Biochemist: How does a binder grip a surface that mixes exposed hydrophobic side chains with charges of both signs? That is the problem this IDEAL domain-containing protein poses for a 63-residue minibinder.

The target is: MKDYAIYKNNLYRLNVSNNKLKLISNSNESIKYGFKELKFEQGFVSKVIYIKEVDINEVEMAYKLQYKVIYKEKEFVPWAIGKFILEINKIPLGTNDEKEARNYGFEKMEQFVFKKEVPIEEVDALIEIKEFILEFQNMDEKVARIEQKDIRSYLKNLLE

The starting binder is: RRGREVVARYVSPRGRVLRLNREDPALYYLYLDDFIVKDLPIDMPFDDALEAFVDYFLRFLGR

Here is the predicted structure of the unmutated complex.
């Protein structure tokens, strides 16, 4: 589950910890907006990451992002949603229900943990759920349905 | 066994070591020193595993 914030009309990943708000970006263009490269005195990351600490008063919106997947007219929880799906051309679904797993052909990964990678073309829809957080928590959640034909375009426009 | 790959690492000023290891199959473990500190799901995508490393660093070890 990922948190997001809108800051100066741009969408960023959000880290909320110790009463601090940090925006996270993978784009070096973020330096122009006051982000700083996350540097380690003794360390590394295999991917360059940019960070900016901000005040809540600077944040225009913040939400948790959740997904559901409609497959064979039933709602499933995806294992993960991200741009990696465009490379493998499959949406990974998960379930903890052994009967559901058997009925829908899921593979057992471990006790009560089942997974199935479904071709994008077999998914009916992706359901995007925004649960507003922080000072925005009193807003109703926003639900959007992305039809099968629009799933690839939607994924291409995701951050990172 | 396929090679154990460190894909992110941080050593704190006090000598604590945070590591994100990729093991075969595509399994990731987040360690602080020699202890697993995050229960990462099996077959977690790389970008999600990297985010778990960054989130842990920012929350507990970063400035």
């Amino acid at each position: 589950m990922k948190d997001y914030a809108i800051y100066k009309n741009n969408l960023y990943r959000l880290n909320v910890s110790n009463n601090k708000l940090k925006l996270i970006s993978n784009s070096n263009e973020s330096i122009k907006y006051g982000f700083k490269e996350l540097k380690f005195e003794q360390g590394f990351v295999s991917k360059v990451i940019y960070i900016k600490e901000v005040d809540i008063n600077e944040v225009e919106m913040a939400y948790k992002l959740q997904y559901k997947v409609i497959y064979k007219e039933k709602e499933f929880v995806p294992w993960a949603i991200g741009k990696f799906i465009l490379e493998i051309n499959k949406i990974p679904l998960g379930t903890n229900d052994e009967k559901e797993a058997r009925n829908y052909g899921f593979e057992k990964m471990e006790q009560f943990v089942f997974k199935k990678e479904v071709p994008i073309e077999e998914v009916d829809a992706l359901i995007e759920i925004k649960e507003f957080i922080l000072e925005f928590q009193n807003m109703d959640e926003k639900v959007a349905r992305i039809e099968q034909k629009d799933i690839r375009s939607y994924l291409k426009n995701l951050l990172e | 066994r396929r090679g154990r790959e460190v894909v992110a690492r941080y050593v704190s000023p006090r000598g604590r070591v945070l590591r994100l290891n990729r093991e075969d199959p595509a399994l990731y473990y987040l360690y602080l020193d020699d202890f697993i500190v995050k229960d990462l799901p099996i077959d977690m995508p790389f970008d999600d595993a990297l985010e778990a490393f960054v989130d842990y660093f920012l929350r507990f070890l970063g400035r």

Structural biologist: It has to cover greasy patches without stranding charges. All structures and binding outcomes here are computer predictions, not measurements. Each step is compared with the parent, the best binder so far.

Biochemist: Will the target be bound less tightly after changing binder Leu27 to Arg, Glu51 to Asp and Phe60 to Asn?

Structural biologist: No, far more tightly, by prediction, and all three carry forward. In the binder's third strand, Arg27 makes a salt bridge to target Glu110, where leucine has no steady partner. In its helix, the shorter Asp51 keeps the bridge to target Arg13, adds Lys2 and avoids Glu160's like charge. Position 60 stays unengaged. The binder also shifts, its first strand pairing with target Glu41 and Gly43 instead of Phe44 and Ser46. No single replacement can take the credit.

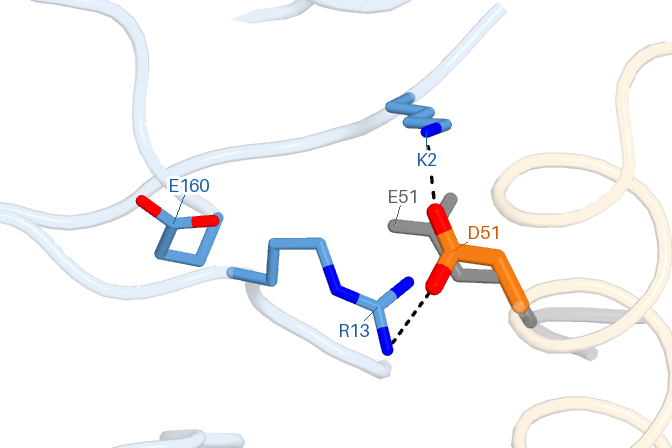
Binder Glu51 (gray) to Asp (orange), with target Lys2, Arg13 and Glu160 (blue). In every panel, a dashed line is a polar contact in that particular model; the discussion ignores those that don't recur across predictions.

Biochemist: Does Asp47 to Trp make the binder stick better?

Structural biologist: No, predicted binding is much worse. This helix aspartate pairs with target Lys47, while tryptophan finds no lasting contact. Losing the charge pair probably contributes.

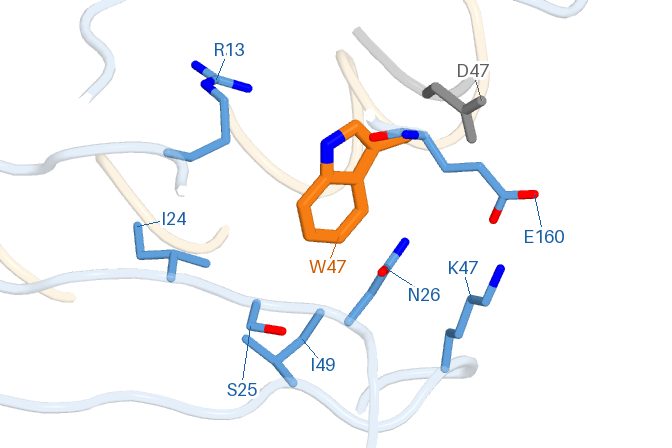
Asp47 to Trp, near target Lys47, Ile49 and Glu160.

Biochemist: Is Asp43 to Pro with Phe46 to Ala and Leu50 to Gln an improvement?

Structural biologist: No, it is a large predicted setback. Loop residue 43 trades its hydrogen bond to target Trp79 and salt bridge to Lys115 for contact with Pro92. In the binder's helix, Ala46 loses target Val45, while Gln50 stays against target Lys47 and adds hydrogen bonds. The binder moves too, and blame cannot be apportioned.

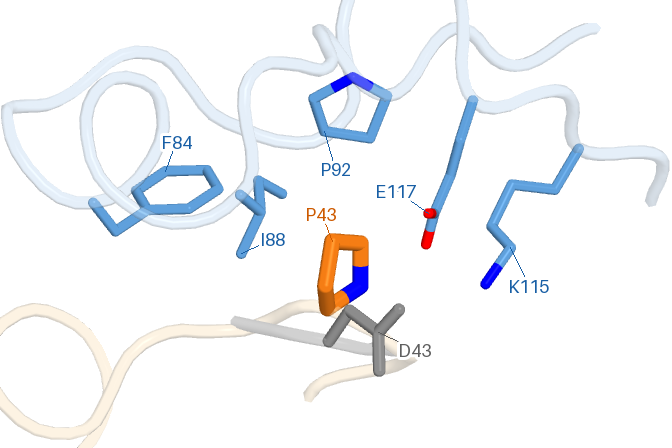
Asp43 to Pro, with the parent overlaid on the new pose, near target Pro92 and Lys115.

Biochemist: Does the Ile42 to Trp variant bind more tightly than the parent?

Structural biologist: No, modelled binding is weaker. This loop isoleucine rests against target Trp79 and makes a backbone hydrogen bond to it. Tryptophan touches target Trp79 and Met109, but binder residues 42 and 43 both lose their hydrogen bonds to Trp79, suggesting that bulk displaces the loop.

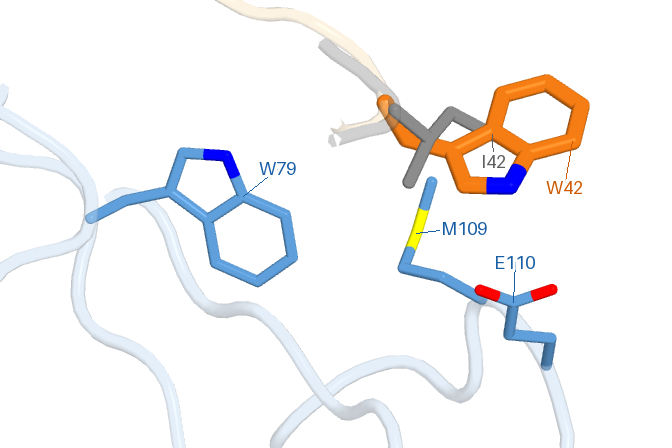
Ile42 to Trp, beside target Trp79, Met109 and Glu110.

Biochemist: Will the target be held less tightly after Ile42 to Ala?

Structural biologist: Yes, less tightly, the prediction says. Alanine only grazes target Trp79, and binder Asp43 loses its hold there, although binder Pro41 gains contact. A methyl group seems too small to seat the loop.

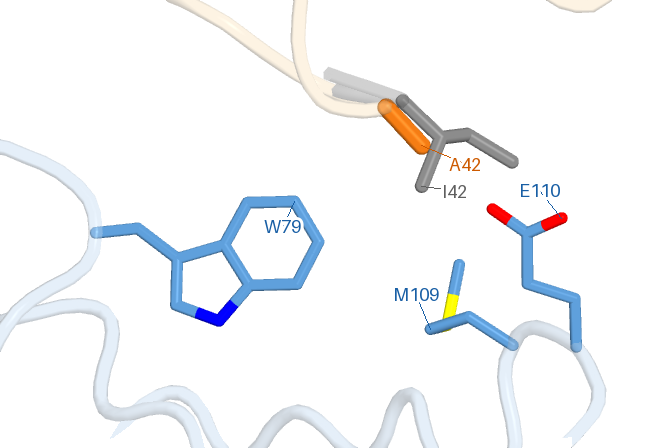
Ile42 to Ala, beside target Trp79, Met109 and Glu110.

Biochemist: Does Arg9 to Asn help the binder stick?

Structural biologist: No, it worsens computed binding. The first strand loses its salt bridge to target Glu41, and its backbone pairs with target Phe44 instead of Glu41 and Gly43. Arginine's long, charged side chain may help set the strand's alignment.

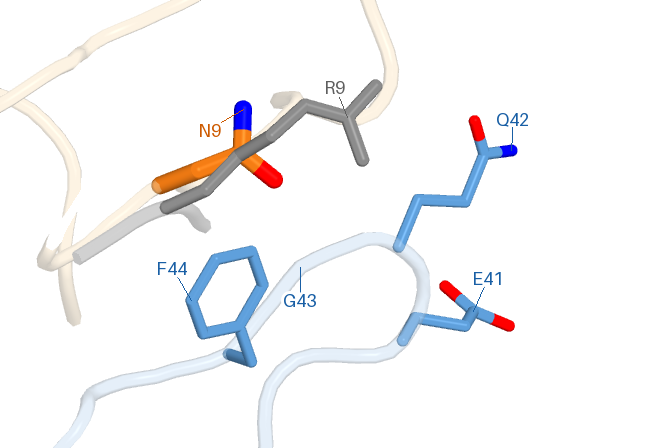
Arg9 to Asn, alongside target Glu41 through Phe44.

Biochemist: Is Ile42 to Glu an improvement over the parent?

Structural biologist: No, it is predicted to be far worse. Glutamate makes no stable contact, binder residues 42 and 43 both let go of target Trp79, and binder Arg27 loses target Glu110. A carboxylate probably suits neither the hydrophobic patch nor the acid beside it.

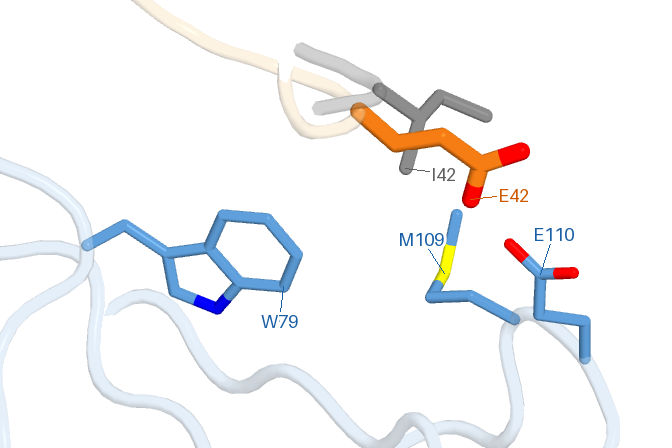
Ile42 to Glu, beside target Trp79, Met109 and Glu110.

Biochemist: With Pro45 to Phe, Asp48 to Ile and Val54 to Phe, is binding tighter?

Structural biologist: No, it is expected to be far weaker. In the parent, loop Pro45 lies against target Ala80 and Phe84, while helix residues Asp48 and Val54 meet target Lys2 and Ile49 respectively. The variant cannot be placed reliably, so crowding and a lost salt bridge are only possible explanations.

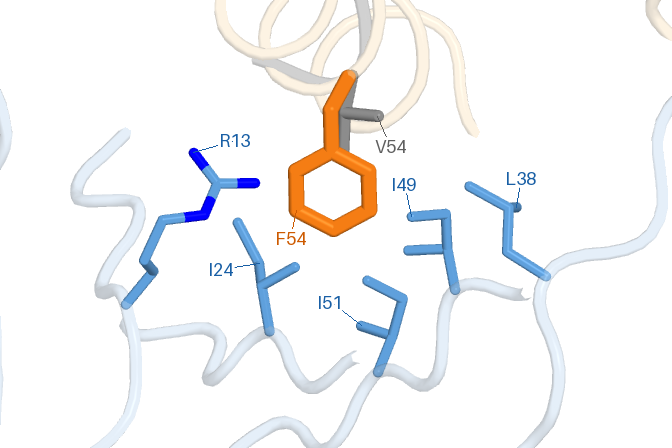
Val54 to Phe, overlaid on the parent's pose, near target Leu38, Ile49 and Ile51.

Biochemist: Will Arg27 to Gln loosen the binder's hold?

Structural biologist: Yes, the predicted hold is looser. Neutral glutamine loses the salt bridge to target Glu110, and binder Asp43 comes away from target Trp79. This step isolates position 27 and suggests that its positive charge matters.

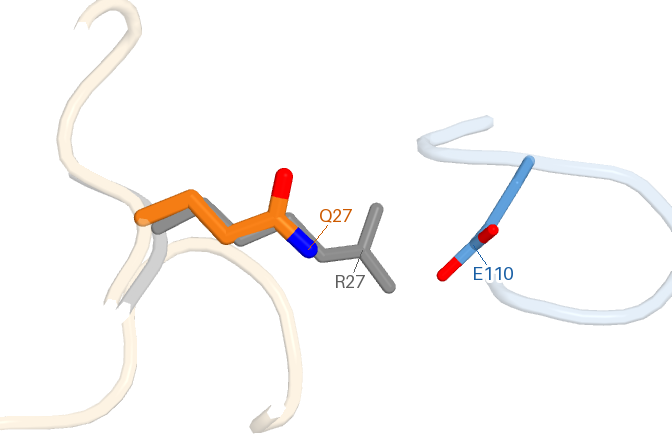
Arg27 to Gln, with target Glu110.

Biochemist: Do Val7 to Ala, Asp55 to Pro and Arg63 to Gly make the binder stick better?

Structural biologist: No, computed binding is much worse. The parent's Val7 pairs with the backbone of target Gly43, its Asp55 brushes target Arg13, Asn15 and Ile24, and its terminal Arg63 is unengaged. No trustworthy arrangement emerges for the variant. Proline may disrupt the helix, but its effect is not isolated.

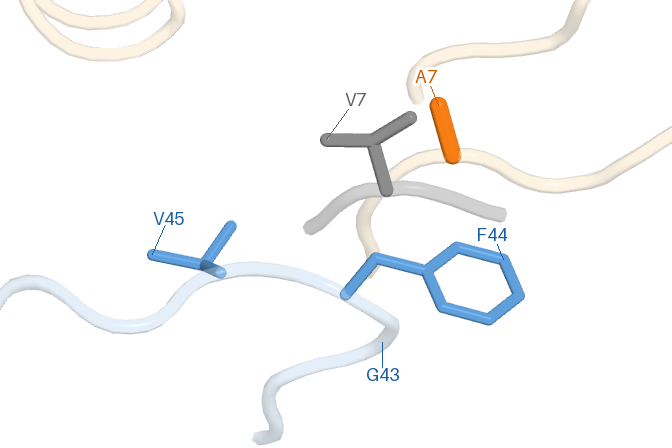
Val7 to Ala, overlaid on the parent's pose, alongside target Gly43, Phe44 and Val45.

Biochemist: Is Phe35 to Arg an improvement?

Structural biologist: Yes, a predicted improvement, and this becomes the parent. Neither side chain at this fourth-strand position steadily touches the target, so the contacts do not explain the gain.

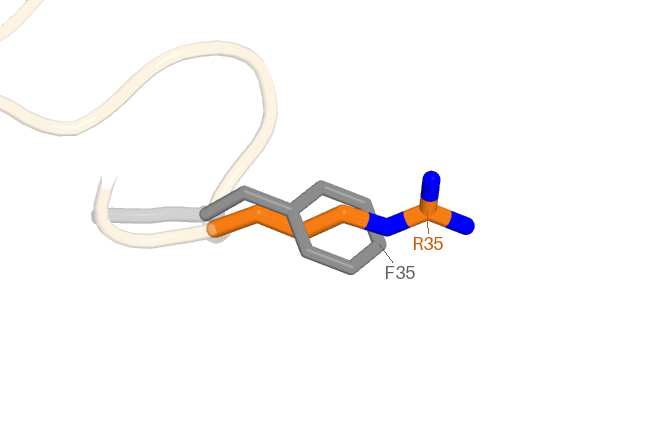
Phe35 to Arg, with no target residue close enough to draw.

Biochemist: Does the variant with Arg9 to Tyr, Pro45 to Ser and Asp55 to Gly bind more tightly?

Structural biologist: No, modelled binding is far weaker. These replacements remove the arginine paired with target Glu41, the proline against target Ala80 and Phe84, and the aspartate now engaging target Arg13 and Asn15. Any could matter, and the variant's placement is too uncertain to describe new contacts.

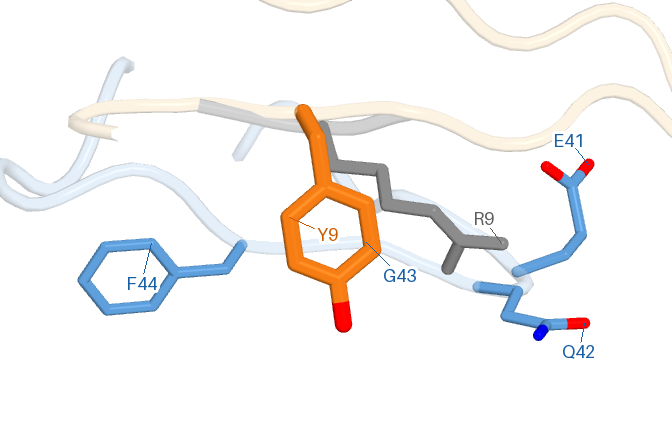
Arg9 to Tyr, alongside target Glu41 through Phe44.

Biochemist: Will the target be bound less tightly after Ala26 to Pro?

Structural biologist: No, about equally tightly in the prediction, so the parent stays. This loop position has no steady target partner either way, though binder Ile42 loses its hydrogen bond to target Trp79.

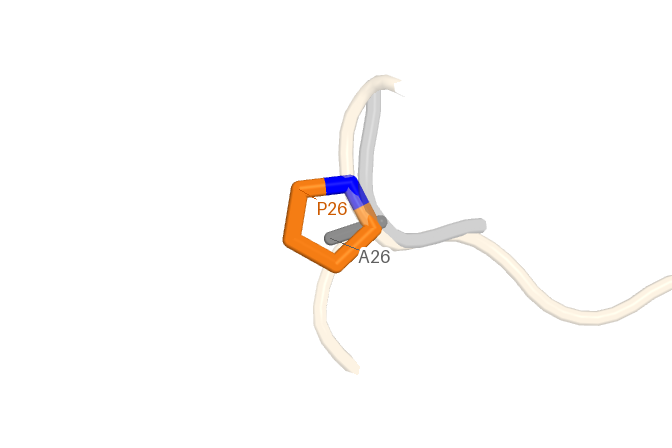
Ala26 to Pro, with no target residue nearby.

Biochemist: Does Phe57 to Ile make the binder stick better?

Structural biologist: Yes, it improves predicted binding and is kept. Both side chains reach from the helix to target Leu38. Binder Ile42, Asp43 and Phe46 gain contacts with target Glu110, Met109 and Gln42 respectively, while contacts with target Lys47 and Ile42's hydrogen bond to target Trp79 disappear. The smaller hydrophobe may let the interface settle differently.

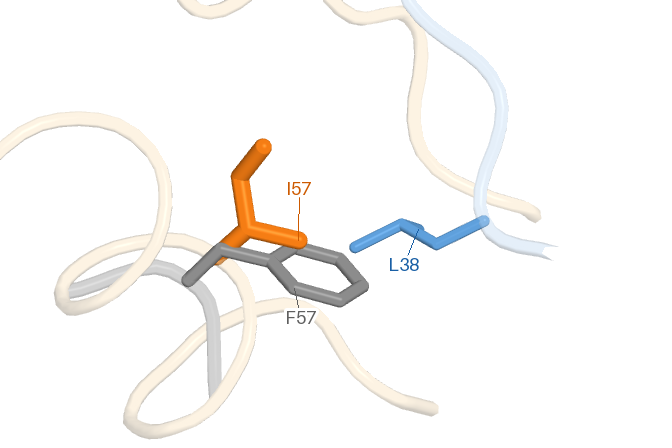
Phe57 to Ile, beside target Leu38.

Biochemist: Is Asp55 to Thr an improvement over that parent?

Structural biologist: No, it is predicted to be on par and is not kept. The helix aspartate hydrogen-bonds to target Asn15, which threonine merely brushes, and binder Arg59 loses its hydrogen bond to target Asn18. Those bonds appear dispensable here.

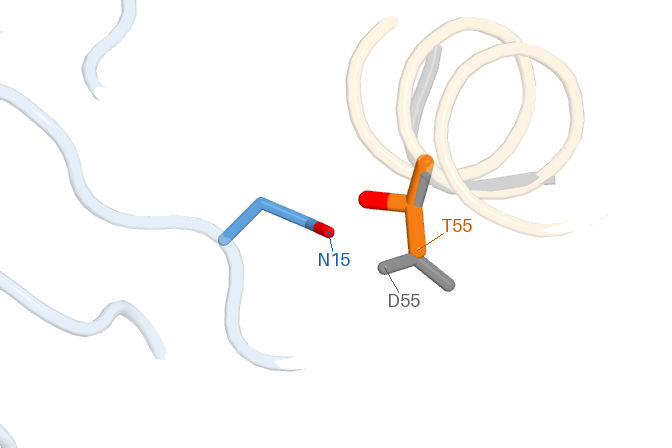
Asp55 to Thr, beside target Asn15.

Biochemist: Does the Leu58 to Glu variant bind more tightly?

Structural biologist: No, computed binding is far weaker. This helix leucine nestles among target Asn15, Lys22, Ile24 and Ile51. Glutamate gains a salt bridge to Lys22 but loses Asn15, Ile24 and the backbone hydrogen bond to Lys22. The charge pair apparently cannot repay the lost packing.

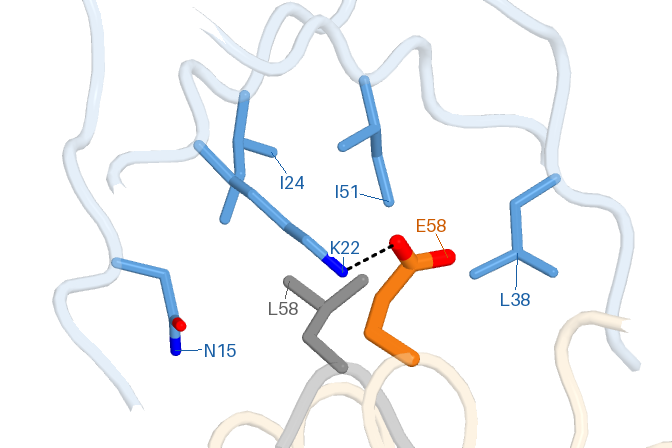
Leu58 to Glu, among target Asn15, Lys22, Ile24 and Ile51.

Biochemist: Will the target be held less tightly after Asn21 to Val, Tyr29 to Arg and Leu30 to Ile?

Structural biologist: No, the expected hold is about the same, and the parent stays. These positions in the binder's second and third strands make no lasting target contact before or after.

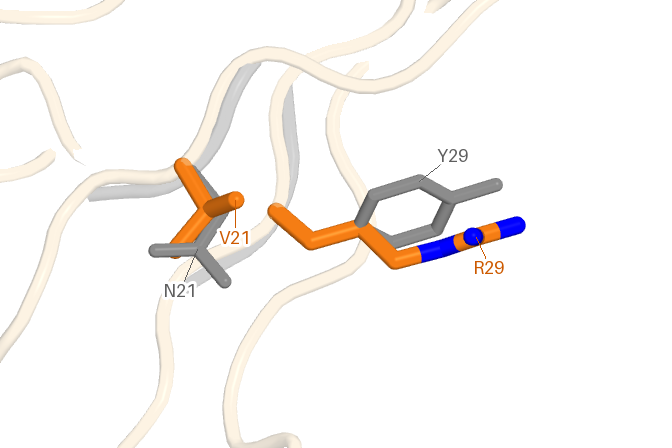
Asn21 to Val and Tyr29 to Arg, with no target residue nearby.

Biochemist: Which design ranks best overall?

Structural biologist: The one combining Leu27 to Arg, Phe35 to Arg, Glu51 to Asp, Phe57 to Ile and Phe60 to Asn. It is predicted to bind far better than the start, with a confidently modelled interface.

Its sequence is: RRGREVVARYVSPRGRVLRLNREDPARYYLYLDDRIVKDLPIDMPFDDALDAFVDYILRNLGR

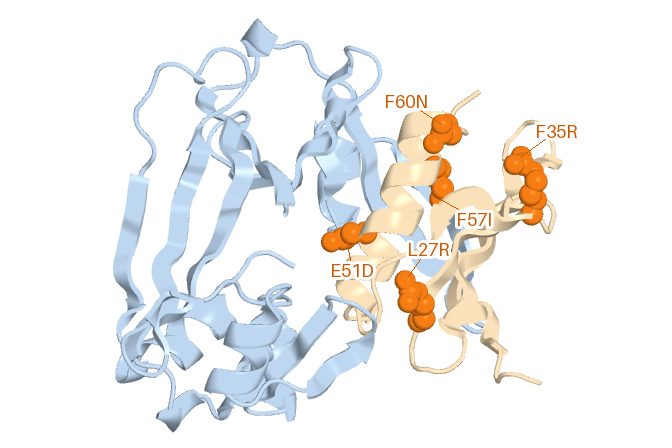
The whole final complex, target pale blue and binder pale orange, with side chains that differ from the start as orange spheres.

Biochemist: What does this target want from a binder?

Structural biologist: The predictions favor three contact regions. One is a strand whose residues 7 and 9 pair with the backbone of target Gly43 and Glu41, with arginine at 9 complementing that glutamate.

Another is a loop placing a medium-sized hydrophobe, Ile42, against target Trp79 and Met109. Beside it, binder Asp43 pairs with target Lys115, binder Pro45 covers target Ala80 and Phe84, and binder Arg27 reaches from its strand to target Glu110.

The third is a helix offering acids at 48 and 51 to target Lys2 and Arg13, and aliphatic side chains at 54, 57 and 58 to target Ile49, Leu38, Ile24 and Ile51. Away from the interface, arginine at binder position 35 is also favored, for unclear reasons.

The predictions disfavor bulky, tiny or acidic replacements at binder position 42, glutamate at 58, tryptophan at 47, and losing the positive charge at 9 or 27. Charge pairs appear most useful when they leave the hydrophobic packing intact.